User: The target is the molybdopterin synthase sulfur carrier subunit from Alphaproteobacteria: MARVIPLGKLADLAGAPQLAVPLPLSDPLDWQGLKAALPAMLAEAIDDPRVRVAINGALLPNKLMMQAGAGDEIALLPPVSGG

The starting nanobody, numbered sequentially, is: EVQLVESGGGLVQPGGSLRLSCAASGFTFSGILMSWVRQAPGKGLEWVATILPDGDWIDYVDSVKGRFTISRDNAKKSLYLQMNSLRAEDTAVYYCAKGGGLFGGGESRGQGTLVTVSS

Here is the predicted structure of the unmutated complex.
Amino acid sequence: MARVIPLGKLADLAGAPQLAVPLPLSDPLDWQGLKAALPAMLAEAIDDPRVRVAINGALLPNKLMMQAGAGDEIALLPPVSGG
Amino acid sequence: EVQLVESGGGLVQPGGSLRLSCAASGFTFSGILMSWVRQAPGKGLEWVATILPDGDWIDYVDSVKGRFTISRDNAKKSLYLQMNSLRAEDTAVYYCAKGGGLFGGGESRGQGTLVTVSS
Repeated sequence: MARVIPLGKLADLAGAPQLAVPLPLSDPLDWQGLKAALPAMLAEAIDDPRVRVAINGALLPNKLMMQAGAGDEIALLPPVSGG
Repeated sequence: EVQLVESGGGLVQPGGSLRLSCAASGFTFSGILMSWVRQAPGKGLEWVATILPDGDWIDYVDSVKGRFTISRDNAKKSLYLQMNSLRAEDTAVYYCAKGGGLFGGGESRGQGTLVTVSS
């Protein structure tokens, strides 16, 4: 399982402070696999190019190329004003 | 090895202020987003705030917005939390954390610093 931590207003769309996402049989979890495993409102919201993604605290330069394994933390960072 | 050491907790009256510090080592601090999380007695971990490496993205849980300020000093490998207008509900052990703060991999959080807000 990977752990998804939707930060800020994205947590409201997730309905929880964190979500557990199962890995596909062919490991690792990629961008489309992540979106398929998330609630629909959250999956749509993270398509916004201003939403950033970090794996284990390290920002991804291109979230569309993400790969996550078992035990990874995937933080979703919405655009925020003032921050 | 990753080490995170929190300090600055203590006993404070409601309405008071505290500033928490976290000293980090064993990883490239300037490349990693950092968080504060807290655990109130008998409760689970709650995310409090997160700051990106260059400080251009910051967010807080709604209950602390306007009262708490997260900051970092990458040259000193240090993370800070300025807590103002403290309330009894802020009583918790506060942890400095690498990443989103809820990672269960053992060494992604420090040992914590206790903040008690009581009359």

Model: All structures and effects here come from a prediction model and comparisons of its interface scores, not from measurement.

User: What happens with asparagine in place of Leu33 and tyrosine in place of Leu102 in the binder?

Model: Leu33, in CDR1, rests against target Gly57 and Leu77, with a backbone hydrogen bond to Gly57. Leu102, in CDR3, meets target Ile5. The predicted effect is strongly negative, with no reliable pose. Losing either leucine's nonpolar fit could be responsible. The starting design remains the template for further substitutions.

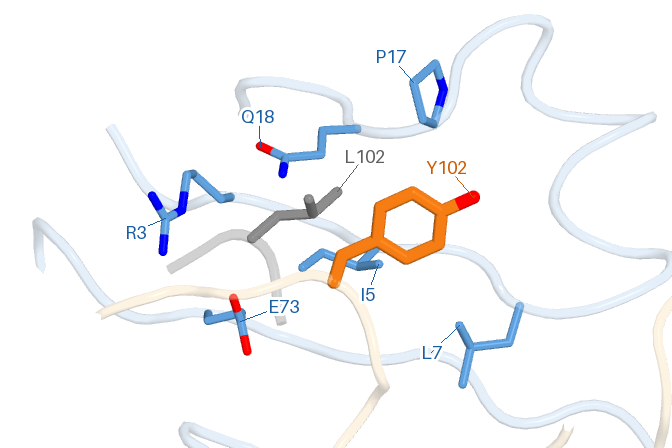
Tyrosine (new, orange) in place of Leu102 (old, gray), with target Ile5, Pro17 and Gln18 in blue. In every panel, a dashed line is a polar contact in that particular model; the discussion ignores those that don't recur across predictions.

User: And phenylalanine in place of Leu52, with aspartate in place of Gly104?

Model: Leu52, in CDR2, lies against target Leu59 and Leu77, while Gly104, in CDR3, grazes target Arg3. Computed binding goes down sharply, and the binder's placement is uncertain. The ring may be too bulky, or the loop may tolerate aspartate poorly.

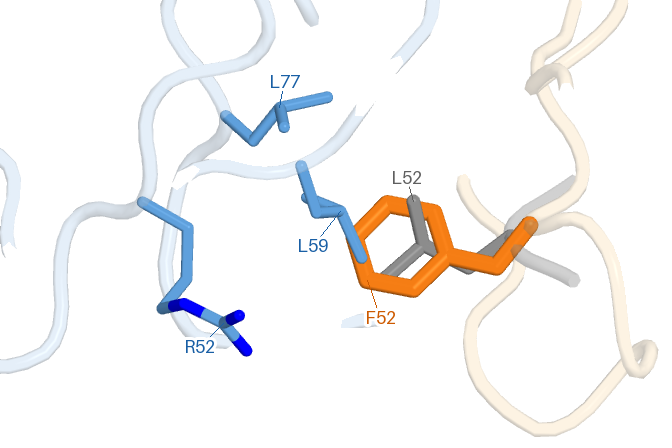
Phenylalanine in place of Leu52, with target Arg52, Leu59 and Leu77.

User: What about tyrosine in place of Leu33 and leucine in place of Gly99?

Model: Leu33 contacts target Gly57 and Leu77, and Gly99, in CDR3, brushes target Gly57 and Glu73. This design is far inferior by the score and lacks a dependable pose. Two larger side chains may crowd the same patch.

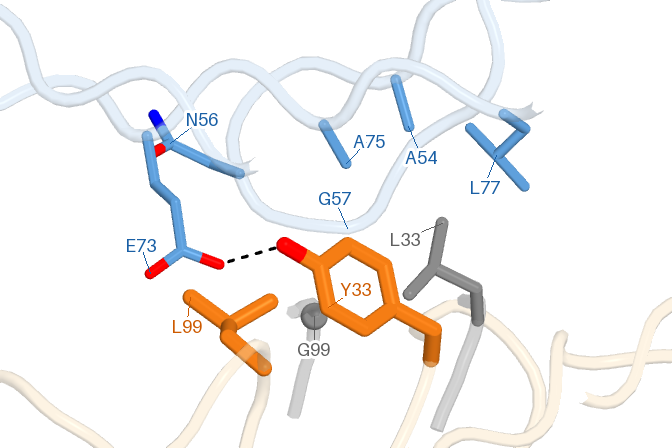
Tyrosine in place of Leu33 and leucine in place of Gly99, with target Gly57, Glu73 and Leu77.

User: Valine in place of Thr50, and isoleucine in place of Leu102?

Model: Thr50, in CDR2, touches target Leu7, and Leu102 touches target Ile5. Predicted affinity decreases. Both substitutions roughly preserve size, and there is no trustworthy structure to explain the loss.

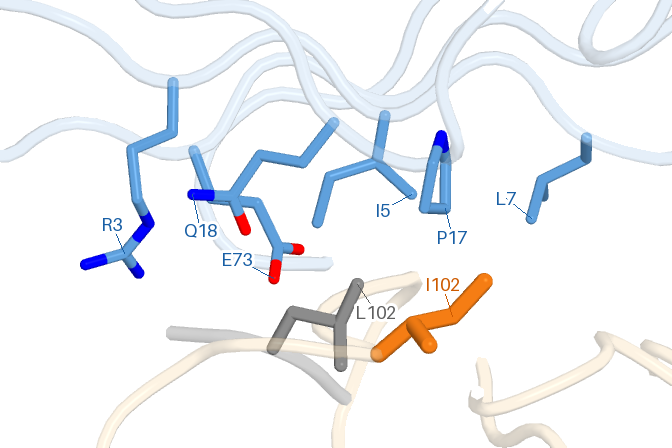
Isoleucine in place of Leu102, with target Ile5, Pro17 and Gln18.

User: How about asparagine in place of Gly100 and serine in place of Leu102?

Model: In CDR3, the Gly100 backbone hydrogen bonds to target Glu73, while Leu102 covers target Ile5. The predicted effect is negative, and the new contacts are uncertain. Polar side chains probably make poor partners for that hydrophobic strand residue.

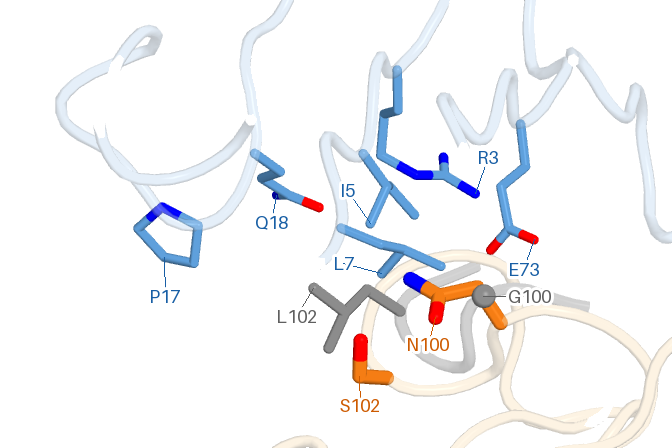
Asparagine in place of Gly100 and serine in place of Leu102, with target Ile5 and Glu73.

User: What follows from serine in place of Gly31, threonine in place of Phe103 and proline in place of Gly104?

Model: Gly31, in CDR1, skims target Gly57 and Ala58. Phe103 leans on target Arg3 and Glu73, and Gly104 just reaches that arginine. Computed binding goes up, making this the template. Thr103 hydrogen bonds to Glu73, Pro104 settles against Arg3, and Ser31 stays peripheral. These gains, perhaps helped by proline stiffening the loop, seem to outweigh a lost salt bridge between binder Asp56 and target Arg52, though no substitution can take sole credit.

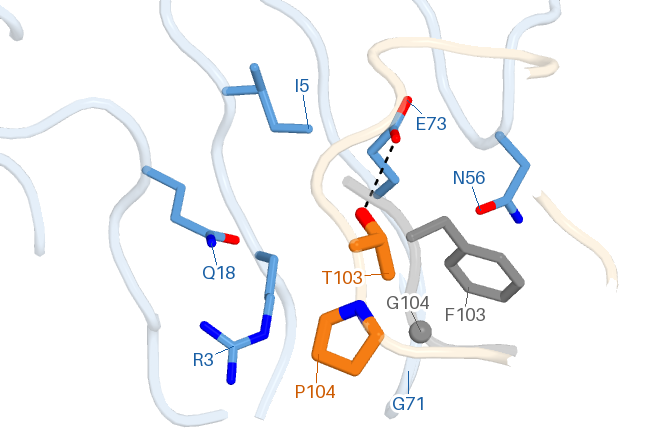
Threonine in place of Phe103 and proline in place of Gly104, with target Arg3 and Glu73.

User: And glutamate in place of Trp57, with histidine in place of Leu102?

Model: Trp57, in CDR2, spans target Leu7, Leu77, Pro78 and Val80 and hydrogen bonds to the Pro78 backbone. Leu102 now touches target Ile5, Pro17 and Gln18. Predicted affinity decreases greatly, and no convincing pose emerges. A charged group is probably a poor replacement for a broad ring on this nonpolar surface, and histidine may add to the loss.

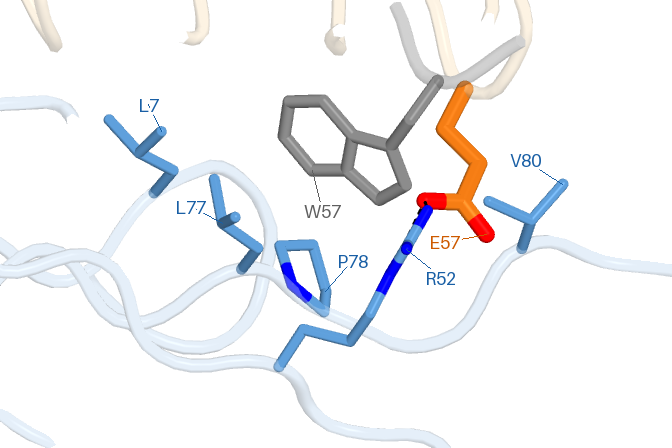
Glutamate in place of Trp57, with target Leu7, Leu77, Pro78 and Val80.

User: Glutamine in place of Leu33, and valine in place of Ile58?

Model: Leu33 sits on target Gly57 and Leu77, whereas Ile58, in CDR2, hardly reaches target Val80. By the score, the design is far inferior, and its placement is unreliable. Since Ile58 makes so little contact, added polarity at position 33 is the likelier cause.

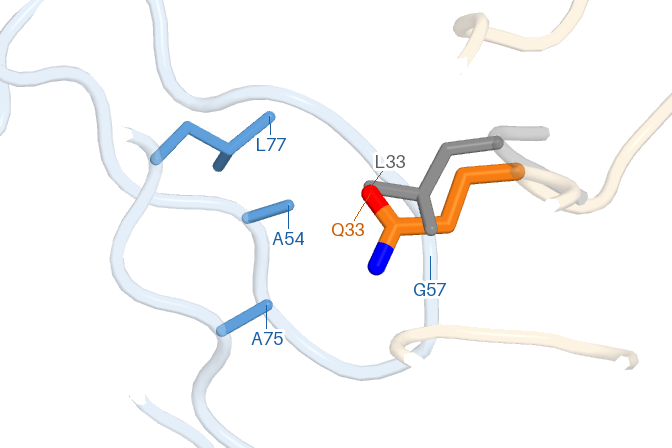
Glutamine in place of Leu33, with target Gly57 and Leu77.

User: What about proline in place of Leu52 and valine in place of Thr103?

Model: Leu52 meets target Leu59 and Leu77, and Thr103 hydrogen bonds to target Glu73. Computed binding goes down steeply, leaving no credible pose. Proline could distort CDR2, while valine lacks threonine's hydroxyl.

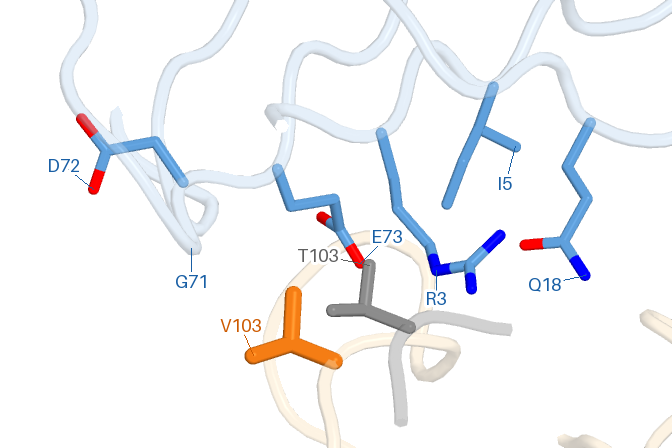
Valine in place of Thr103, with target Arg3 and Glu73.

User: How does the design fare with isoleucine in place of Trp57 and leucine in place of Thr103?

Model: Trp57 covers the patch around target Pro78, and Thr103 bonds to target Glu73. The predicted effect is negative. Ile57 only brushes target Val80 and Ser81, and Leu103 touches Glu73 without the hydrogen bond. Binder Pro53, Asp56 and Ile58 pick up target Leu59, Val80 and Pro78 respectively, while Leu52 loses target Leu77. This rearrangement apparently cannot replace the ring and both hydrogen bonds.

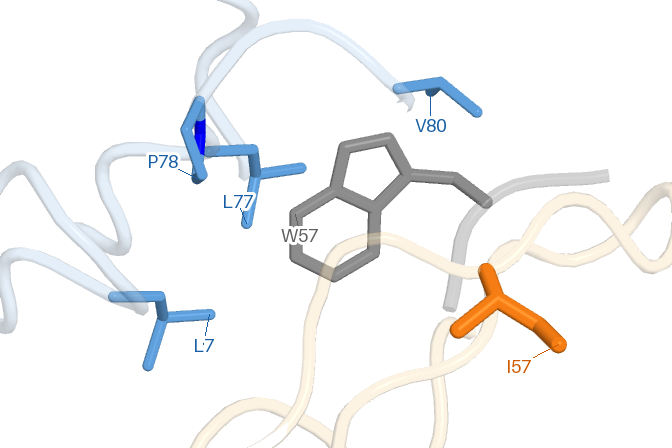
Isoleucine in place of Trp57, with target Leu7, Leu77, Pro78 and Val80.

User: And valine in place of Thr50 together with phenylalanine in place of Leu52?

Model: Both original residues contact target leucines: Thr50 meets Leu7, and Leu52 meets Leu59 and Leu77. Predicted affinity decreases markedly, with the geometry unresolved. Shape may matter more here than hydrophobicity alone.

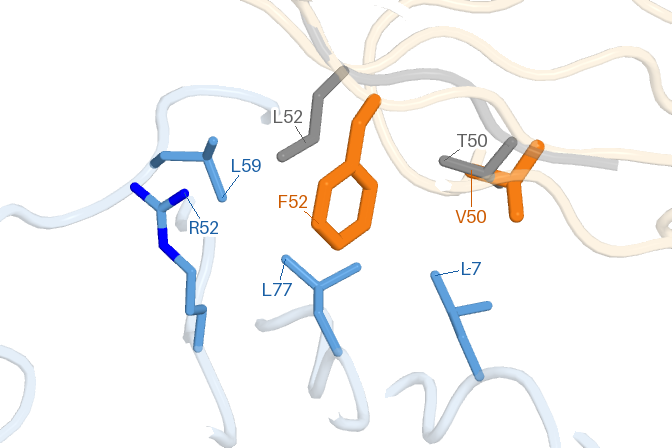
Valine in place of Thr50 and phenylalanine in place of Leu52, with target Leu7, Leu59 and Leu77.

User: Serine in place of Asp56, and valine in place of Gly100?

Model: Asp56, in CDR2, has no stable contact in this template, and Gly100 bonds to target Glu73 through its backbone. The design is superior by the score and becomes the template. Val100 keeps that bond and adds packing against target Ile5, Leu7 and Glu73. Ser56 grazes target Arg52, and binder Asp59 reaches target Val80. Covering the nonpolar strand residues plausibly helps, though serine may contribute.

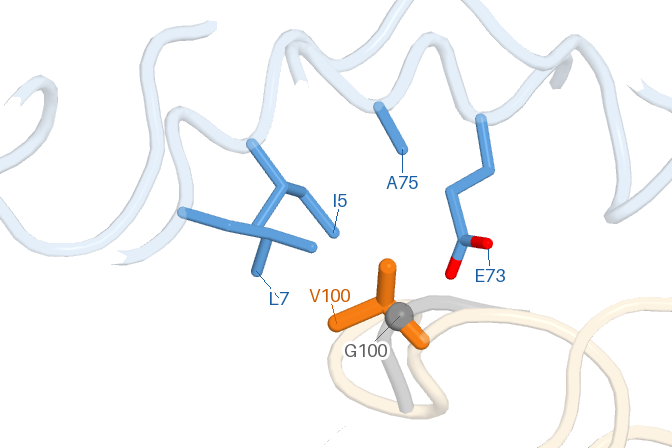
Valine in place of Gly100, with target Ile5, Leu7 and Glu73.

User: What about phenylalanine in place of Thr103 and glycine in place of Pro104, as in the starting sequence?

Model: Thr103 and Pro104 both now rest on target Arg3. Computed binding goes down. Phe103 contacts target Arg3, Ile5 and Gln18, but Gly104 holds nothing steadily. Binder Leu33 also loses target Leu77, and binder Asp59 loses target Val80. A looser CDR3 may seat the whole binder less well.

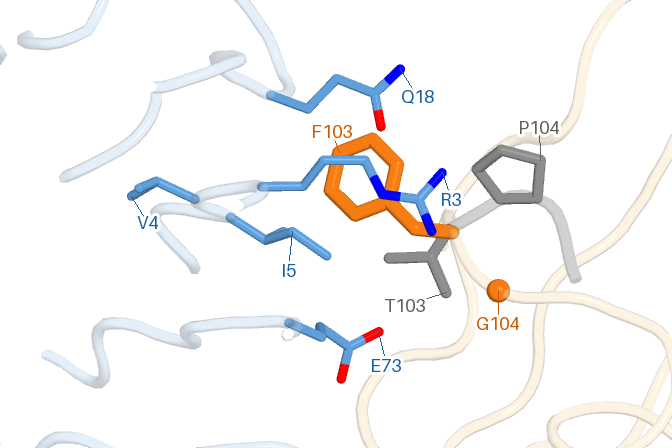
Phenylalanine in place of Thr103 and glycine in place of Pro104, with target Arg3, Ile5 and Gln18.

User: And glutamine in place of Ser31, methionine in place of Trp57 and valine in place of Gly99?

Model: Ser31 and Gly99 lightly touch the target around Gly57, while Trp57 spans its Leu7, Leu77, Pro78 and Val80. The predicted effect is large and negative. Met57 retains most of that patch but loses Leu7 and the hydrogen bond. Gln31 stays marginal, and Val99 presses on target Asn56 and Glu73. Binder Asp59, Val100 and Leu102 lose their packing on target Val80, Glu73 and Ile5 respectively. Methionine probably replaces the ring only partly, while valine may displace CDR3.

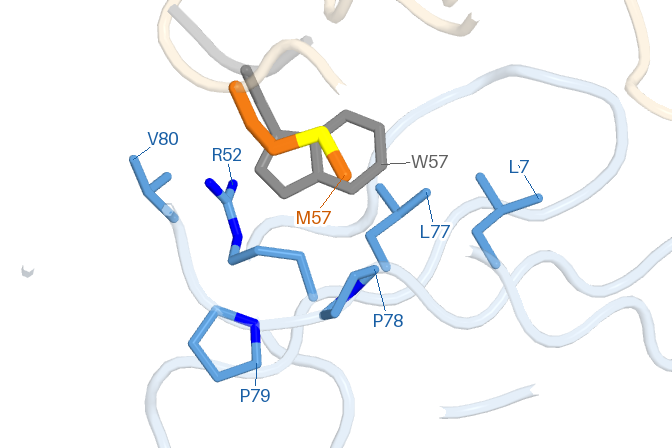
Methionine in place of Trp57, with target Leu7, Leu77, Pro78 and Val80.

User: What comes of tryptophan in place of Ile32, tyrosine in place of Leu52 and aspartate in place of Trp57?

Model: Ile32, in CDR1, lies on the target's loop at Gly57 and Ala58. Leu52 and Trp57 share the nonpolar surface around target Leu77. This design is far inferior by the score and cannot be placed reliably. Extra bulk and a charge on that surface are both plausible causes.

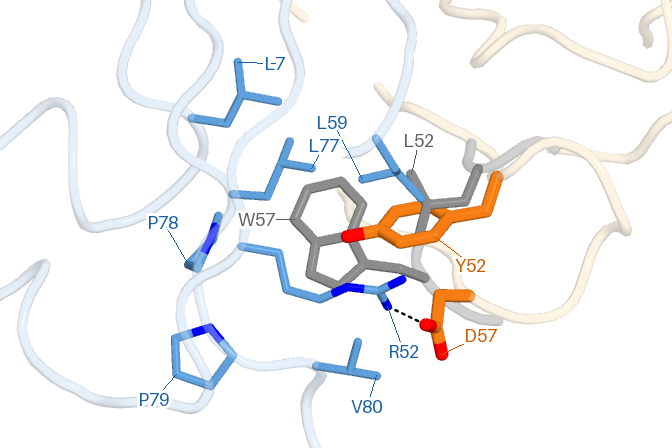
Tyrosine in place of Leu52 and aspartate in place of Trp57, with target Leu59, Leu77 and Pro78.

User: Tyrosine in place of Leu33, and arginine in place of Leu102?

Model: Leu33 fits against target Gly57 and Leu77, and Leu102 against target Ile5. Predicted affinity decreases sharply. With no dependable pose, crowding by tyrosine and an unsuitable charge beside Ile5 remain only possibilities.

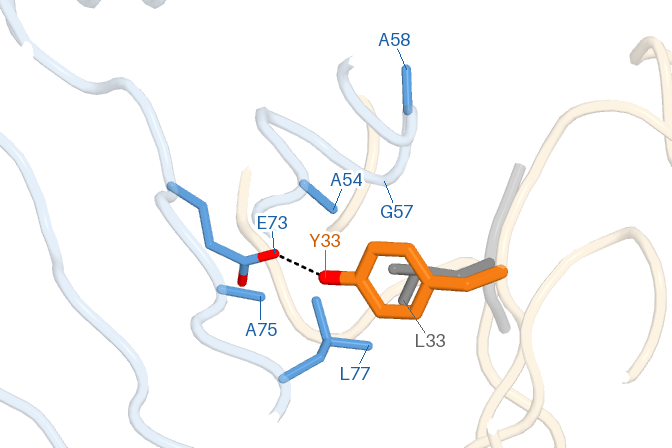
Tyrosine in place of Leu33, with target Ala54, Gly57 and Leu77.

User: How about threonine in place of Ser31 and lysine in place of Leu52?

Model: Ser31 skims target Gly57 and Ala58, and Leu52 contacts target Leu59 and Leu77. Computed binding goes down. Thr31 touches as lightly as serine, while Lys52 keeps Leu77, loses Leu59 and approaches target Arg52. Binder Leu33 and Pro53 gain target Ala54 and Leu59 respectively, and binder Asp59 trades target Val80 for a hydrogen bond to the target's Gly8 backbone. Repulsion between lysine and arginine likely outweighs these gains.

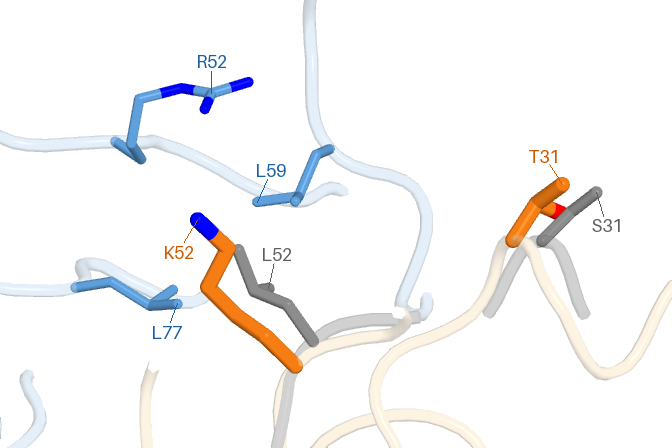
Threonine in place of Ser31 and lysine in place of Leu52, with target Arg52, Leu59 and Leu77.

User: And alanine in place of Val100, with aspartate in place of Gly105?

Model: Val100 touches target Ile5, Leu7 and Glu73, whereas Gly105, also in CDR3, has no lasting contact. Predicted affinity increases, so both substitutions are kept. Ala100 retains Ile5 and the backbone bond to Glu73 but sheds the other packing, and Asp105 finds no steady partner. The contacts do not explain the gain.

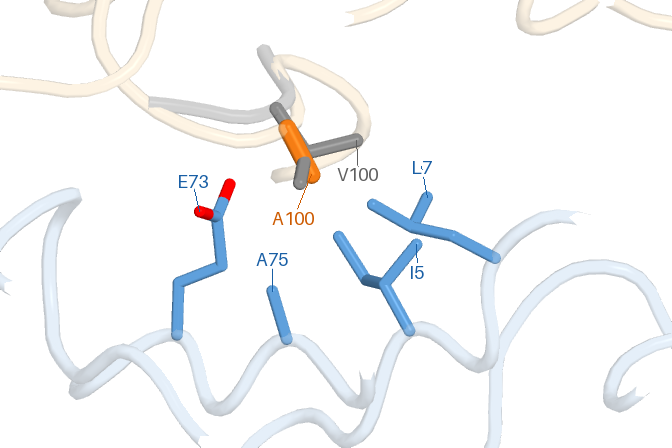
Alanine in place of Val100, with target Ile5, Leu7 and Glu73.

User: Which design is best overall?

Model: That one, which is far superior to the start by the score and has a confidently predicted interface. It carries Ser31, Ser56, Ala100, Thr103, Pro104 and Asp105: EVQLVESGGGLVQPGGSLRLSCAASGFTFSSILMSWVRQAPGKGLEWVATILPDGSWIDYVDSVKGRFTISRDNAKKSLYLQMNSLRAEDTAVYYCAKGAGLTPDGESRGQGTLVTVSS

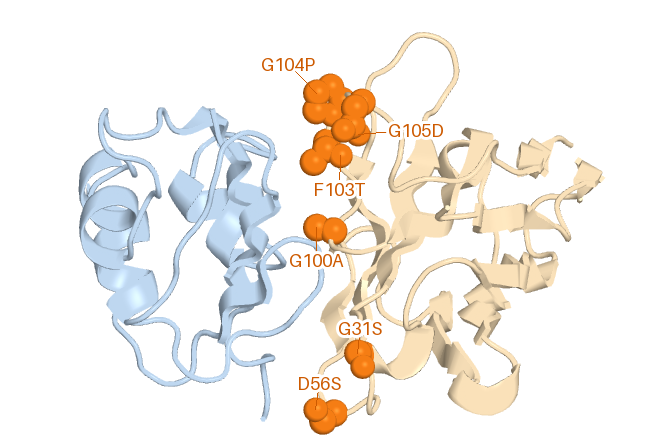
The final complex, with the target pale blue, the binder pale orange and side chains that differ from the start as orange spheres.

User: What does this target want from a binder?

Model: The predictions favor closely fitted nonpolar contacts supported by backbone hydrogen bonds. Binder Leu33, Leu52 and Trp57 surround target Leu77, with Leu33 also bonding to target Gly57 and Trp57 to target Pro78. Binder Ile32 covers target Gly57 and Ala58, while framework Trp47 joins Thr50 on target Leu7.

In CDR3, they favor a small nonpolar residue at 100 and leucine at 102 over target Ile5, backbone bonds from 100 and 101 to target Glu73, and Thr103 with Pro104 against target Glu73 and Arg3.

Because the substitutions come in groups, individual preferences are inferred. Still, the predictions argue against aromatic or polar residues at binder position 33, rings or positive charge at 52, added bulk at 99, and replacing Trp57 or Leu102.